The starting design is a nanobody directed at an oyster (Saccostrea) perlucin-like protein, whose sequence here may represent a single domain.

Target: MMGNKLLFIFMFYGFGASARCPNHWIRYSNNCYLFVTRYPMEWIDAMTFCKAYGAKLAEIKSSSVNYFLKHEARRLTRGSGRYWLGAIDIFSEGVWKWTSSNTRVYYSNWGRGEPNNVGSKGEHCAQLFSSHKFAWNDGRCHERHNFICQKSA

Starting nanobody: DVQLVESGGGSVQAGGSLRLSCAASGKIRRSFSVGWFRQAPGKEREGVAAGIVAFNRTYYADSVKGRFTVSLDNAENTVYLQMNSLKPEDTALYYCAASNLIYLDFLRVPSYQYWGQGTQVTVSS

Computed backbone of the complex, before any changes:
């Protein structure tokens, strides 16, 4: 039996303003977000973790959501850090898709020089990265990093 | 559209081994989830083993861990289930399944879109 790791793996980020988000989830617009910072996971494991809580890895489809998540990631991160997002490019080289909604990524905030698609097979996963001031980076999916879960409020 | 055809079932004594094969008609891409499910008489279909090559991940039901191994041969476009140390309770109709979605529960029936007809495995005492 897998223990309930939610009680051991996140800090209190709720402000008590919304009855529709569970404790430790942060509301923005019509969604609740959970920043998982104490148990870094490979992308696929992070996806599975979010799904176990009725959620998905975060999808960023607008500049307002992007700014909110960057701001929270910067606030929560001391020093270097990376947060998995719900987009990958394994379906076709250079084609990024949000995995839960199965839609192409059109809005993006890639860091300078990212993503690097030259000669690569699509084996990268999207992340917020501190070295890009939490703009997006294409990280290797097997690396273990923090991540952000998202579910409807 | 993917069509799946299982083979390799049969009868074996307890402690024996069988290797099931699942031939796919369409290309199974590295991003597909593939899995094996089974249904014993009077029981619901249950997940046995599943995997996804792109993430080098495999998942097993507790009842088969250490005895069964799922694998994919891209060159043959074929999914395998190696079953070792078989027990009478492994007796069931075994189904191959696939999904082109990533966001899924790997051992749960509703996660899978494509199914084969099944191959019978019978393990005698």
């Amino acid at each position: 039996m897998m223990g309930n790791k939610l009680l051991f793996i996140f800090m209190f980020y709720g402000f008590g303003a919304s009855a529709r988000c569970p404790n430790h989830w942060i509301r923005y617009s019509n969604n609740c977000y959970l920043f998982v910072t104490r148990y870094p996971m490979e992308w696929i494991d992070a996806m599975t973790f979010c799904k176990a809580y009725g959620a998905k890895l975060a999808e960023i489809k607008s500049s307002s959501v992007n700014y909110f998540l960057k701001h929270e990631a910067r606030r929560l991160t001391r020093g270097s850090g990376r947060y998995w997002l719900g987009a990958i490019d394994i379906f076709s080289e250079g084609v990024w898709k949000w995995t839960s909604s199965n839609t192409r990524v059109y809005y993006s905030n890639w860091g300078r020089g990212e993503p690097n698609n030259v000669g690569s097979k699509g084996e990268h996963c999207a992340q917020l990265f501190s070295s890009h001031k939490f703009a997006w980076n294409d990280g290797r999916c097997h690396e273990r990093h923090n991540f952000i879960c998202q579910k409807s409020a | 559209d993917v069509q799946l055809v299982e083979s390799g079932g049969g009868s074996v004594q307890a402690g024996g081994s069988l290797r099931l094969s699942c031939a796919a008609s369409g290309k199974i891409r590295r991003s597909f989830s593939v899995g094996w499910f089974r249904q014993a008489p009077g029981k619901e279909r249950e997940g046995v083993a599943a995997g996804i090559v792109a993430f080098n991940r495999t998942y097993y039901a507790d009842s088969v861990k250490g005895r069964f191994t799922v694998s994919l041969d891209n060159a043959e476009n074929t999914v395998y289930l190696q079953m070792n140390s078989l027990k009478p309770e492994d007796t069931a109709l075994y189904y191959c399944a696939a999904s082109n979605l990533i966001y899924l529960d790997f051992l749960r029936v509703p996660s899978y879109q494509y199914w084969g007809q099944g191959t019978q495995v019978t393990v005698s005492s």

All structures and effects below are predictions, and none rests on a binding measurement. Residues are numbered sequentially along each chain, not by an antibody scheme.

All three CDRs meet the target. In CDR1, Arg30 forms a salt bridge with target Glu123, and Ser31 rests against Ile90 and Phe91. In CDR2, Phe55 lies among target Trp43, Ile44, Ile90 and Cys141, while Arg57 pairs with Glu42 and Asp45. In CDR3, Ile102 contacts target Trp43, Phe91 and Thr99, and Tyr103, Asp105 and Phe106 extend the interface around helical Ile44, Met47 and Lys51. Each candidate is made from the template, the best design up to that point, and compared with it.

## Candidate 1

Predicted binding strength for the L104Y variant is lower than for the template. In CDR3, leucine only grazes target Met47 and Lys51, whereas tyrosine settles against both. Binder Ile102 also gains Met47, but Tyr103 loses target Ser100 and Phe106 loses Ile44. These losses may outweigh the gains.

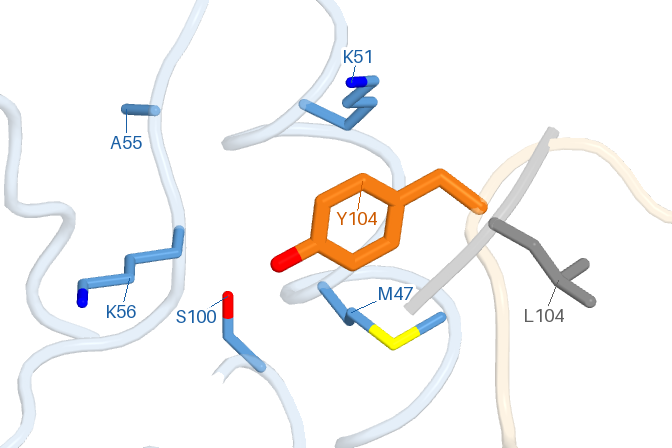
L104Y near target Met47 and Lys51, with the old side chain in gray, the new one in orange and target residues in blue. Throughout, dashed lines are the polar contacts of just the one model drawn; a bond that most other predictions lack is treated as absent in the text.

## Candidate 2

The variant combining Y103D, L104F and D105N is a weaker predicted binder. Tyr103 spans target Met47, Lys51, Ala55, Lys56 and Ser100 and hydrogen-bonds to the Ala55 backbone; aspartate keeps none of this. Phe104 reaches target Trp43, Ile44, Met47 and Thr99, and Asn105 hydrogen-bonds to Lys51. However, the nanobody shifts, breaking the Arg30 salt bridge and other contacts. No single mutation can be blamed.

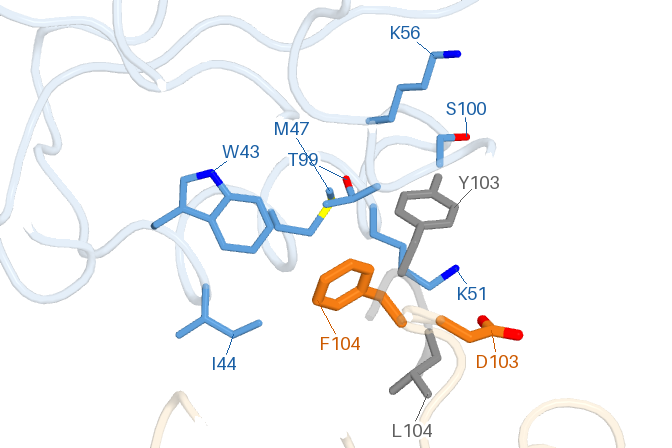
L104F and Y103D with target Trp43, Ile44, Met47 and Lys51.

## Candidate 3

Given F55P, the model expects greatly diminished binding. It can no longer place the nanobody reliably. Proline removes the aromatic ring from the hydrophobic patch around target Trp43 and Ile44 and also constrains the CDR2 backbone, either of which could be responsible.

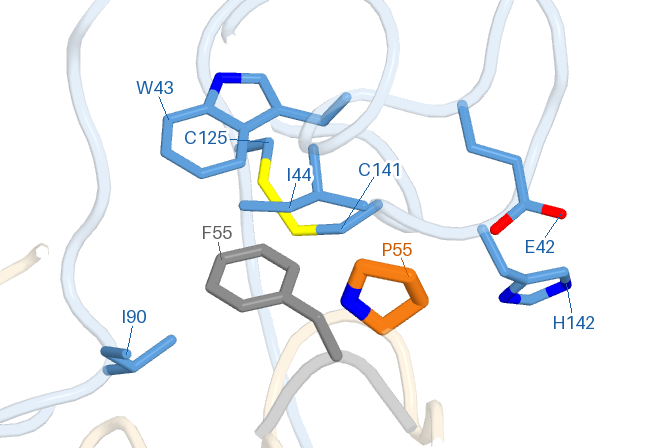
F55P with target Trp43, Ile44, Ile90 and Cys141.

## Candidate 4

Together, I52L, A54Y and I102V boost predicted binding. In CDR2, Leu52 reaches target Ile44, where isoleucine had no lasting contact. Tyr54 turns a marginal approach to Ile90 into packing and a hydrogen bond to its backbone. The smaller Val102 keeps target Phe91 and Thr99 but releases Trp43.

The pose moves: binder Phe32 gains Phe91, Ser31 and Phe55 leave Ile90, and the Arg30 salt bridge opens. Better coverage of the hydrophobic surface may explain the gain, although the mutations cannot be separated. This candidate becomes the template.

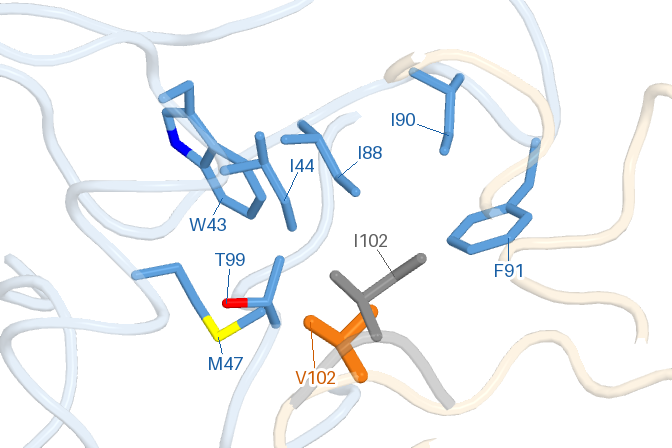
I102V with target Trp43, Phe91 and Thr99.

## Candidate 5

Computed binding strength for V109P seems about level with the template. Neither side chain at this CDR3 position engages the target, which probably explains the tolerance. Binder Tyr103 gains contacts with target Lys51 and the Ala55 backbone to no evident benefit, and the template is retained.

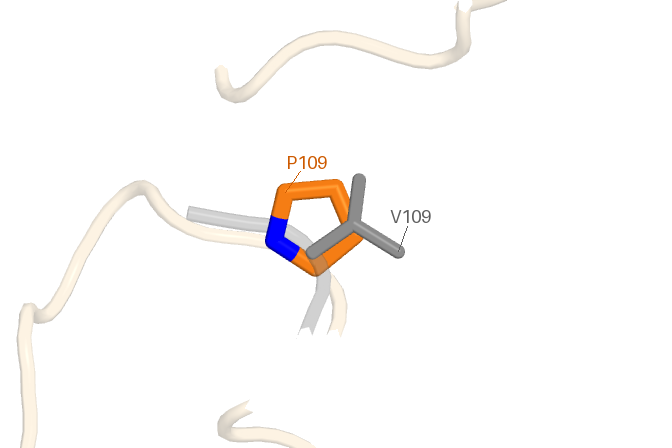
V109P, with no target residue near enough to draw.

## Candidate 6

The R57Y variant is expected to be a weaker binder. Arginine forms salt bridges with target Glu42 and Asp45 and lies along Ile44, while tyrosine merely brushes Asp45. This acidic edge appears to favor a long, positively charged side chain.

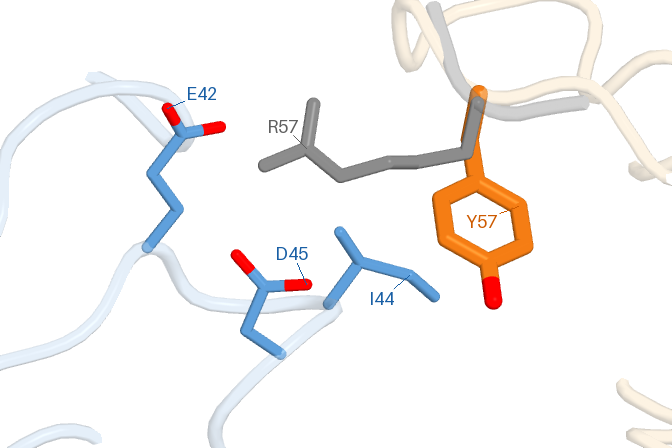
R57Y with target Glu42, Ile44 and Asp45.

## Candidate 7

Given Y54Q and F55Y, the model expects sharply diminished binding. Gln54 abandons target Ile90, including the hydrogen bond, for Glu123. Tyr55 keeps Trp43, Ile44 and Cys141 but trades Cys125 for Glu123 and His142. The backbone of binder Leu104 also loses its hydrogen bond to Lys51. Leaving Ile90, or bringing a hydroxyl into a hydrophobic site, could account for the drop.

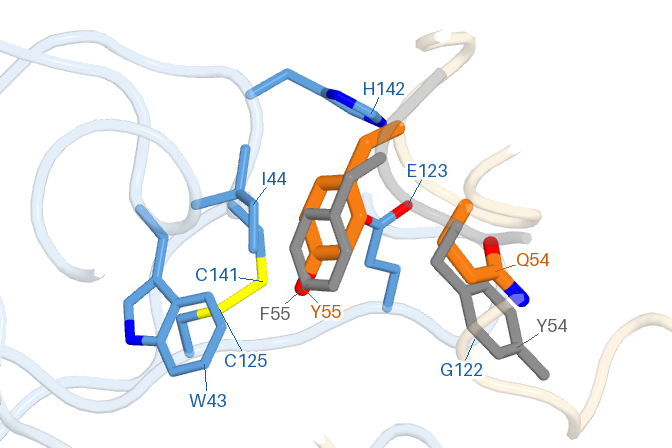
F55Y and Y54Q with target Trp43, Ile44, Glu123 and Cys141.

## Candidate 8

Y54E with Y103N leaves predicted binding roughly as it was. Glu54 still leans on target Ile90, though without the hydrogen bond. Asn103 gives up tyrosine's contacts with target Met47, Lys56, Thr99, Ser100 and the Leu57 backbone, and the Leu104 bond to Lys51 disappears. The contacts do not explain why these losses cost so little, but neither tyrosine seems essential. The template is unchanged.

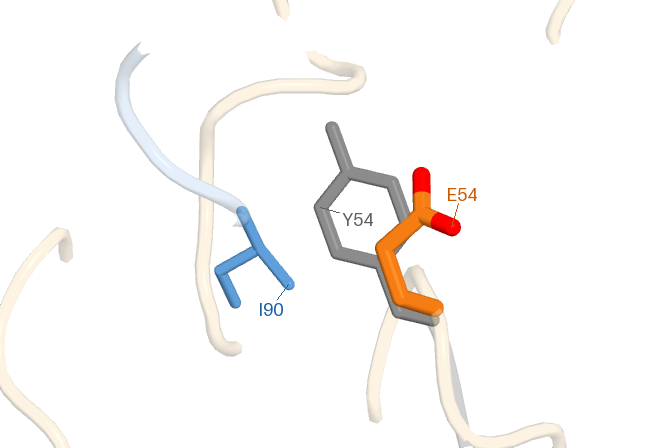
Y54E beside target Ile90.

## Candidate 9

Predicted binding strength with L101R and L104Y is higher than for the template. Arg101 lies against target Asn102, which leucine scarcely reaches, and its polar end plausibly suits this polar loop. Tyr104 replaces a backbone hydrogen bond to Lys51 with packing against Met47 and Lys51. Binder Asn100 loses target Phe91.

Because L104Y alone was unfavorable in the starting design, the gain may reflect Arg101, the altered template or the combination. Both mutations are carried forward.

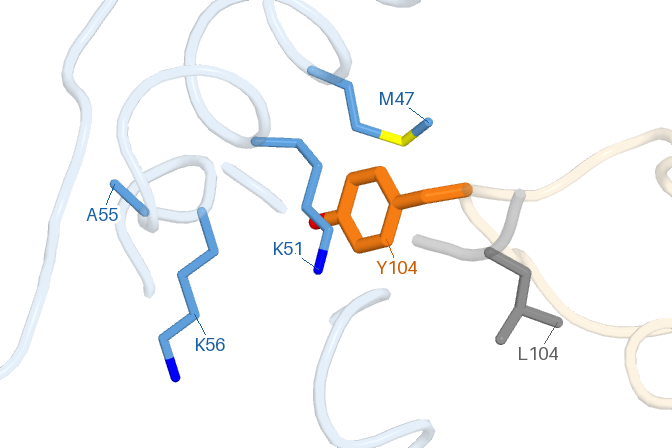
L104Y with target Met47, Lys51, Ala55 and Lys56.

## Candidate 10

The variant with F55H, V102I and Y103R is a much weaker predicted binder. His55 hydrogen-bonds to the target Ile44 backbone and touches Glu42, but loses Trp43, Ile90 and Cys125. Ile102 adds target Trp43 and Ile88, while Arg103 finds no partner in place of tyrosine's faint contact with Met47. Binder Tyr54 and Asn56 gain backbone hydrogen bonds, but Arg57 leaves Ile44 and Arg101 leaves target Asn102. Poorer hydrophobic packing at position 55 would fit the earlier candidates, though it is not isolated here.

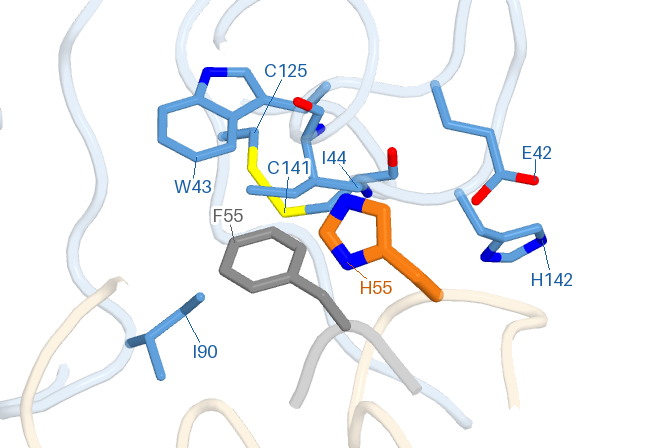
F55H with target Glu42, Trp43, Ile44 and Cys141.

## Candidate 11

Given V102F, the model expects diminished binding. Phenylalanine keeps target Met47 and Thr99 and adds Trp43 and a backbone hydrogen bond to target Asn102, but loses Phe91. Binder Phe32 also leaves Ile44, and new bonds from Tyr104 and Asp105 to target Lys51 fail to compensate. The ring may be too bulky for a site that accommodates valine.

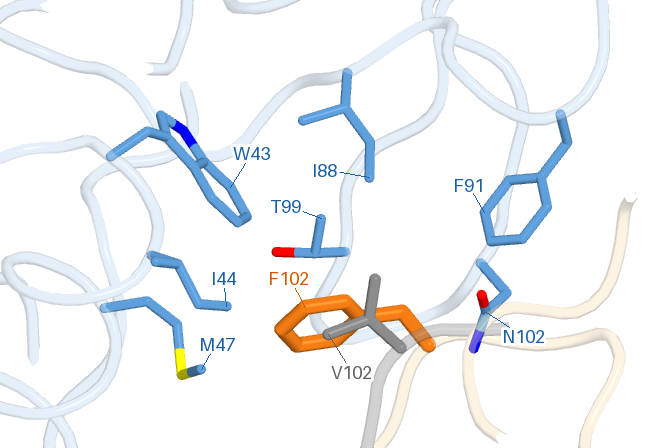
V102F with target Trp43, Met47, Phe91 and Thr99.

## Candidate 12

S31L with Y103N leaves computed binding essentially as it was. Both positions are peripheral in this template: old and new side chains alike only skim target Phe91 and Met47, respectively. A new salt bridge from binder Asp105 to Lys51 brings no clear advantage, and the template stands.

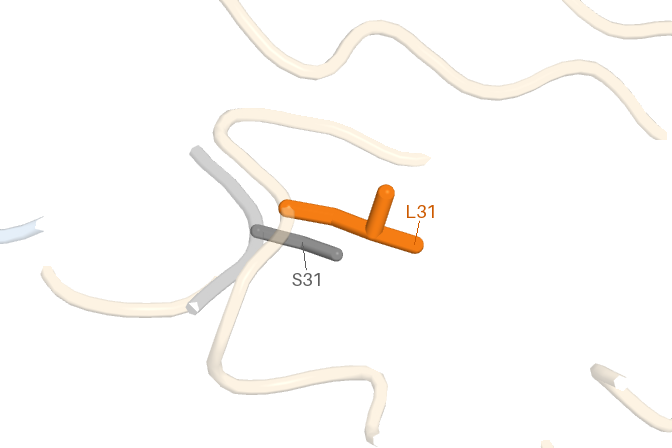
S31L, with no target residue within drawing range.

## Candidate 13

Predicted binding strength for S31L alone is also about level with the template. Leucine remains at the fringe of target Phe91, while binder Phe106 gains Met47 and Phe55 loses Cys125. Comparison with candidate 12 suggests that Y103N is itself nearly neutral. The mutation is not kept.

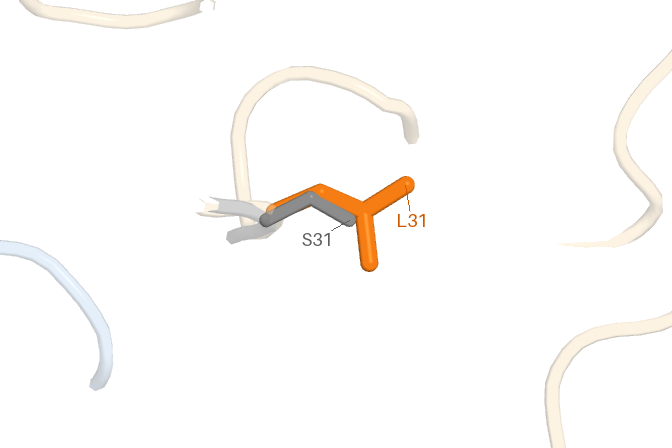
S31L, shown without any nearby target residue.

## Candidate 14

The variant carrying F32M, R57T and F106L is predicted to be a far weaker binder. No dependable pose emerges, so new contacts cannot be assigned. The mutations remove the Phe32 ring from target Ile44 and Phe91, the Arg57 charge from Glu42 and Asp45, and the Phe106 ring from the margin of Met47 and Thr48. Loss of the salt bridges probably contributes, as in candidate 6.

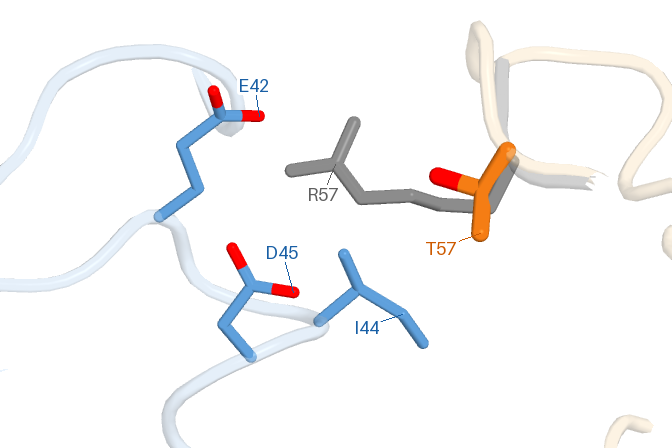
R57T, superimposed on the template's pose, with target Glu42, Ile44 and Asp45.

## Candidate 15

Given F106V, the model expects improved binding. Phenylalanine only grazes target Met47 and Thr48, and valine makes no persistent contact. The contacts do not explain the gain, although a smaller side chain might let CDR3 settle more easily. The mutation is kept.

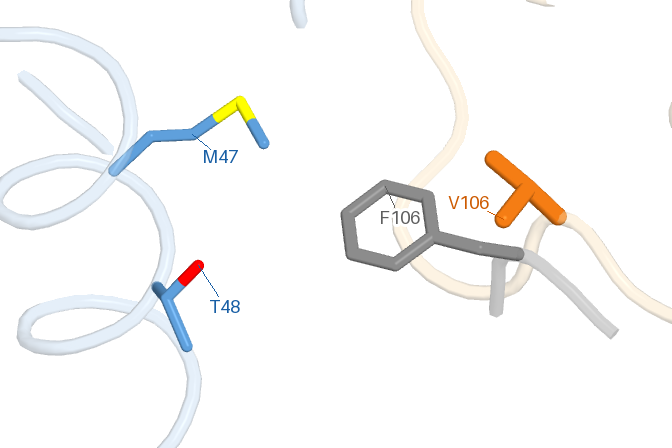
F106V with target Met47 and Thr48.

## The resulting design

Candidate 15 is the best design overall, carrying I52L, A54Y, L101R, I102V, L104Y and F106V. It is predicted to bind far better than the starting nanobody, and its interface is modelled with confidence.

Final nanobody: DVQLVESGGGSVQAGGSLRLSCAASGKIRRSFSVGWFRQAPGKEREGVAAGLVYFNRTYYADSVKGRFTVSLDNAENTVYLQMNSLKPEDTALYYCAASNRVYYDVLRVPSYQYWGQGTQVTVSS

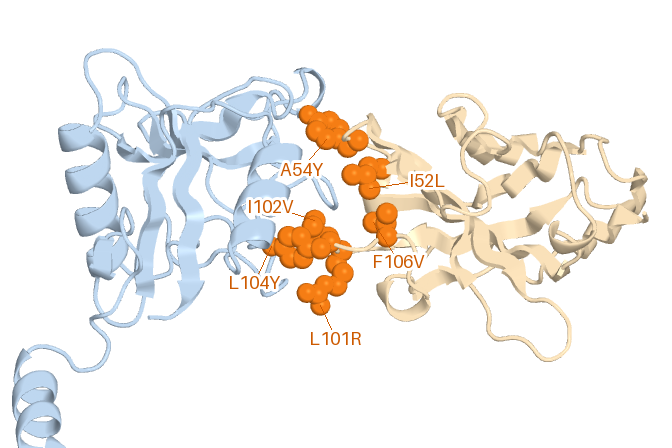
The final complex, with the target in pale blue, the binder in pale orange and side chains that differ from the start as orange spheres.

The predictions favor hydrophobic coverage of the target's helix and neighboring loops. Binder Phe55 sits against Trp43, Ile44, Cys125 and Cys141, flanked by Leu52 on Ile44, Phe32 on Ile44 and Phe91, and Tyr54 on Ile90, His124 and Cys141. A compact valine at 102 suits target Met47, Phe91 and Thr99. At the edges, Arg57 supplies positive charge to Glu42 and Asp45, and Arg101 meets target Asn102 and hydrogen-bonds to the Ser100 backbone. Tyr104 covers Met47 and Lys51, though its value depends on context.

The predictions argue against replacing Phe55 or Arg57, since every candidate doing so fares worse, and against placing phenylalanine at 102. They prefer valine to phenylalanine at 106, while binder positions 31, 103 and 109 tolerate some change in the later templates. Additional hydrogen bonds and salt bridges do not by themselves improve computed binding, particularly when hydrophobic packing is lost along the way.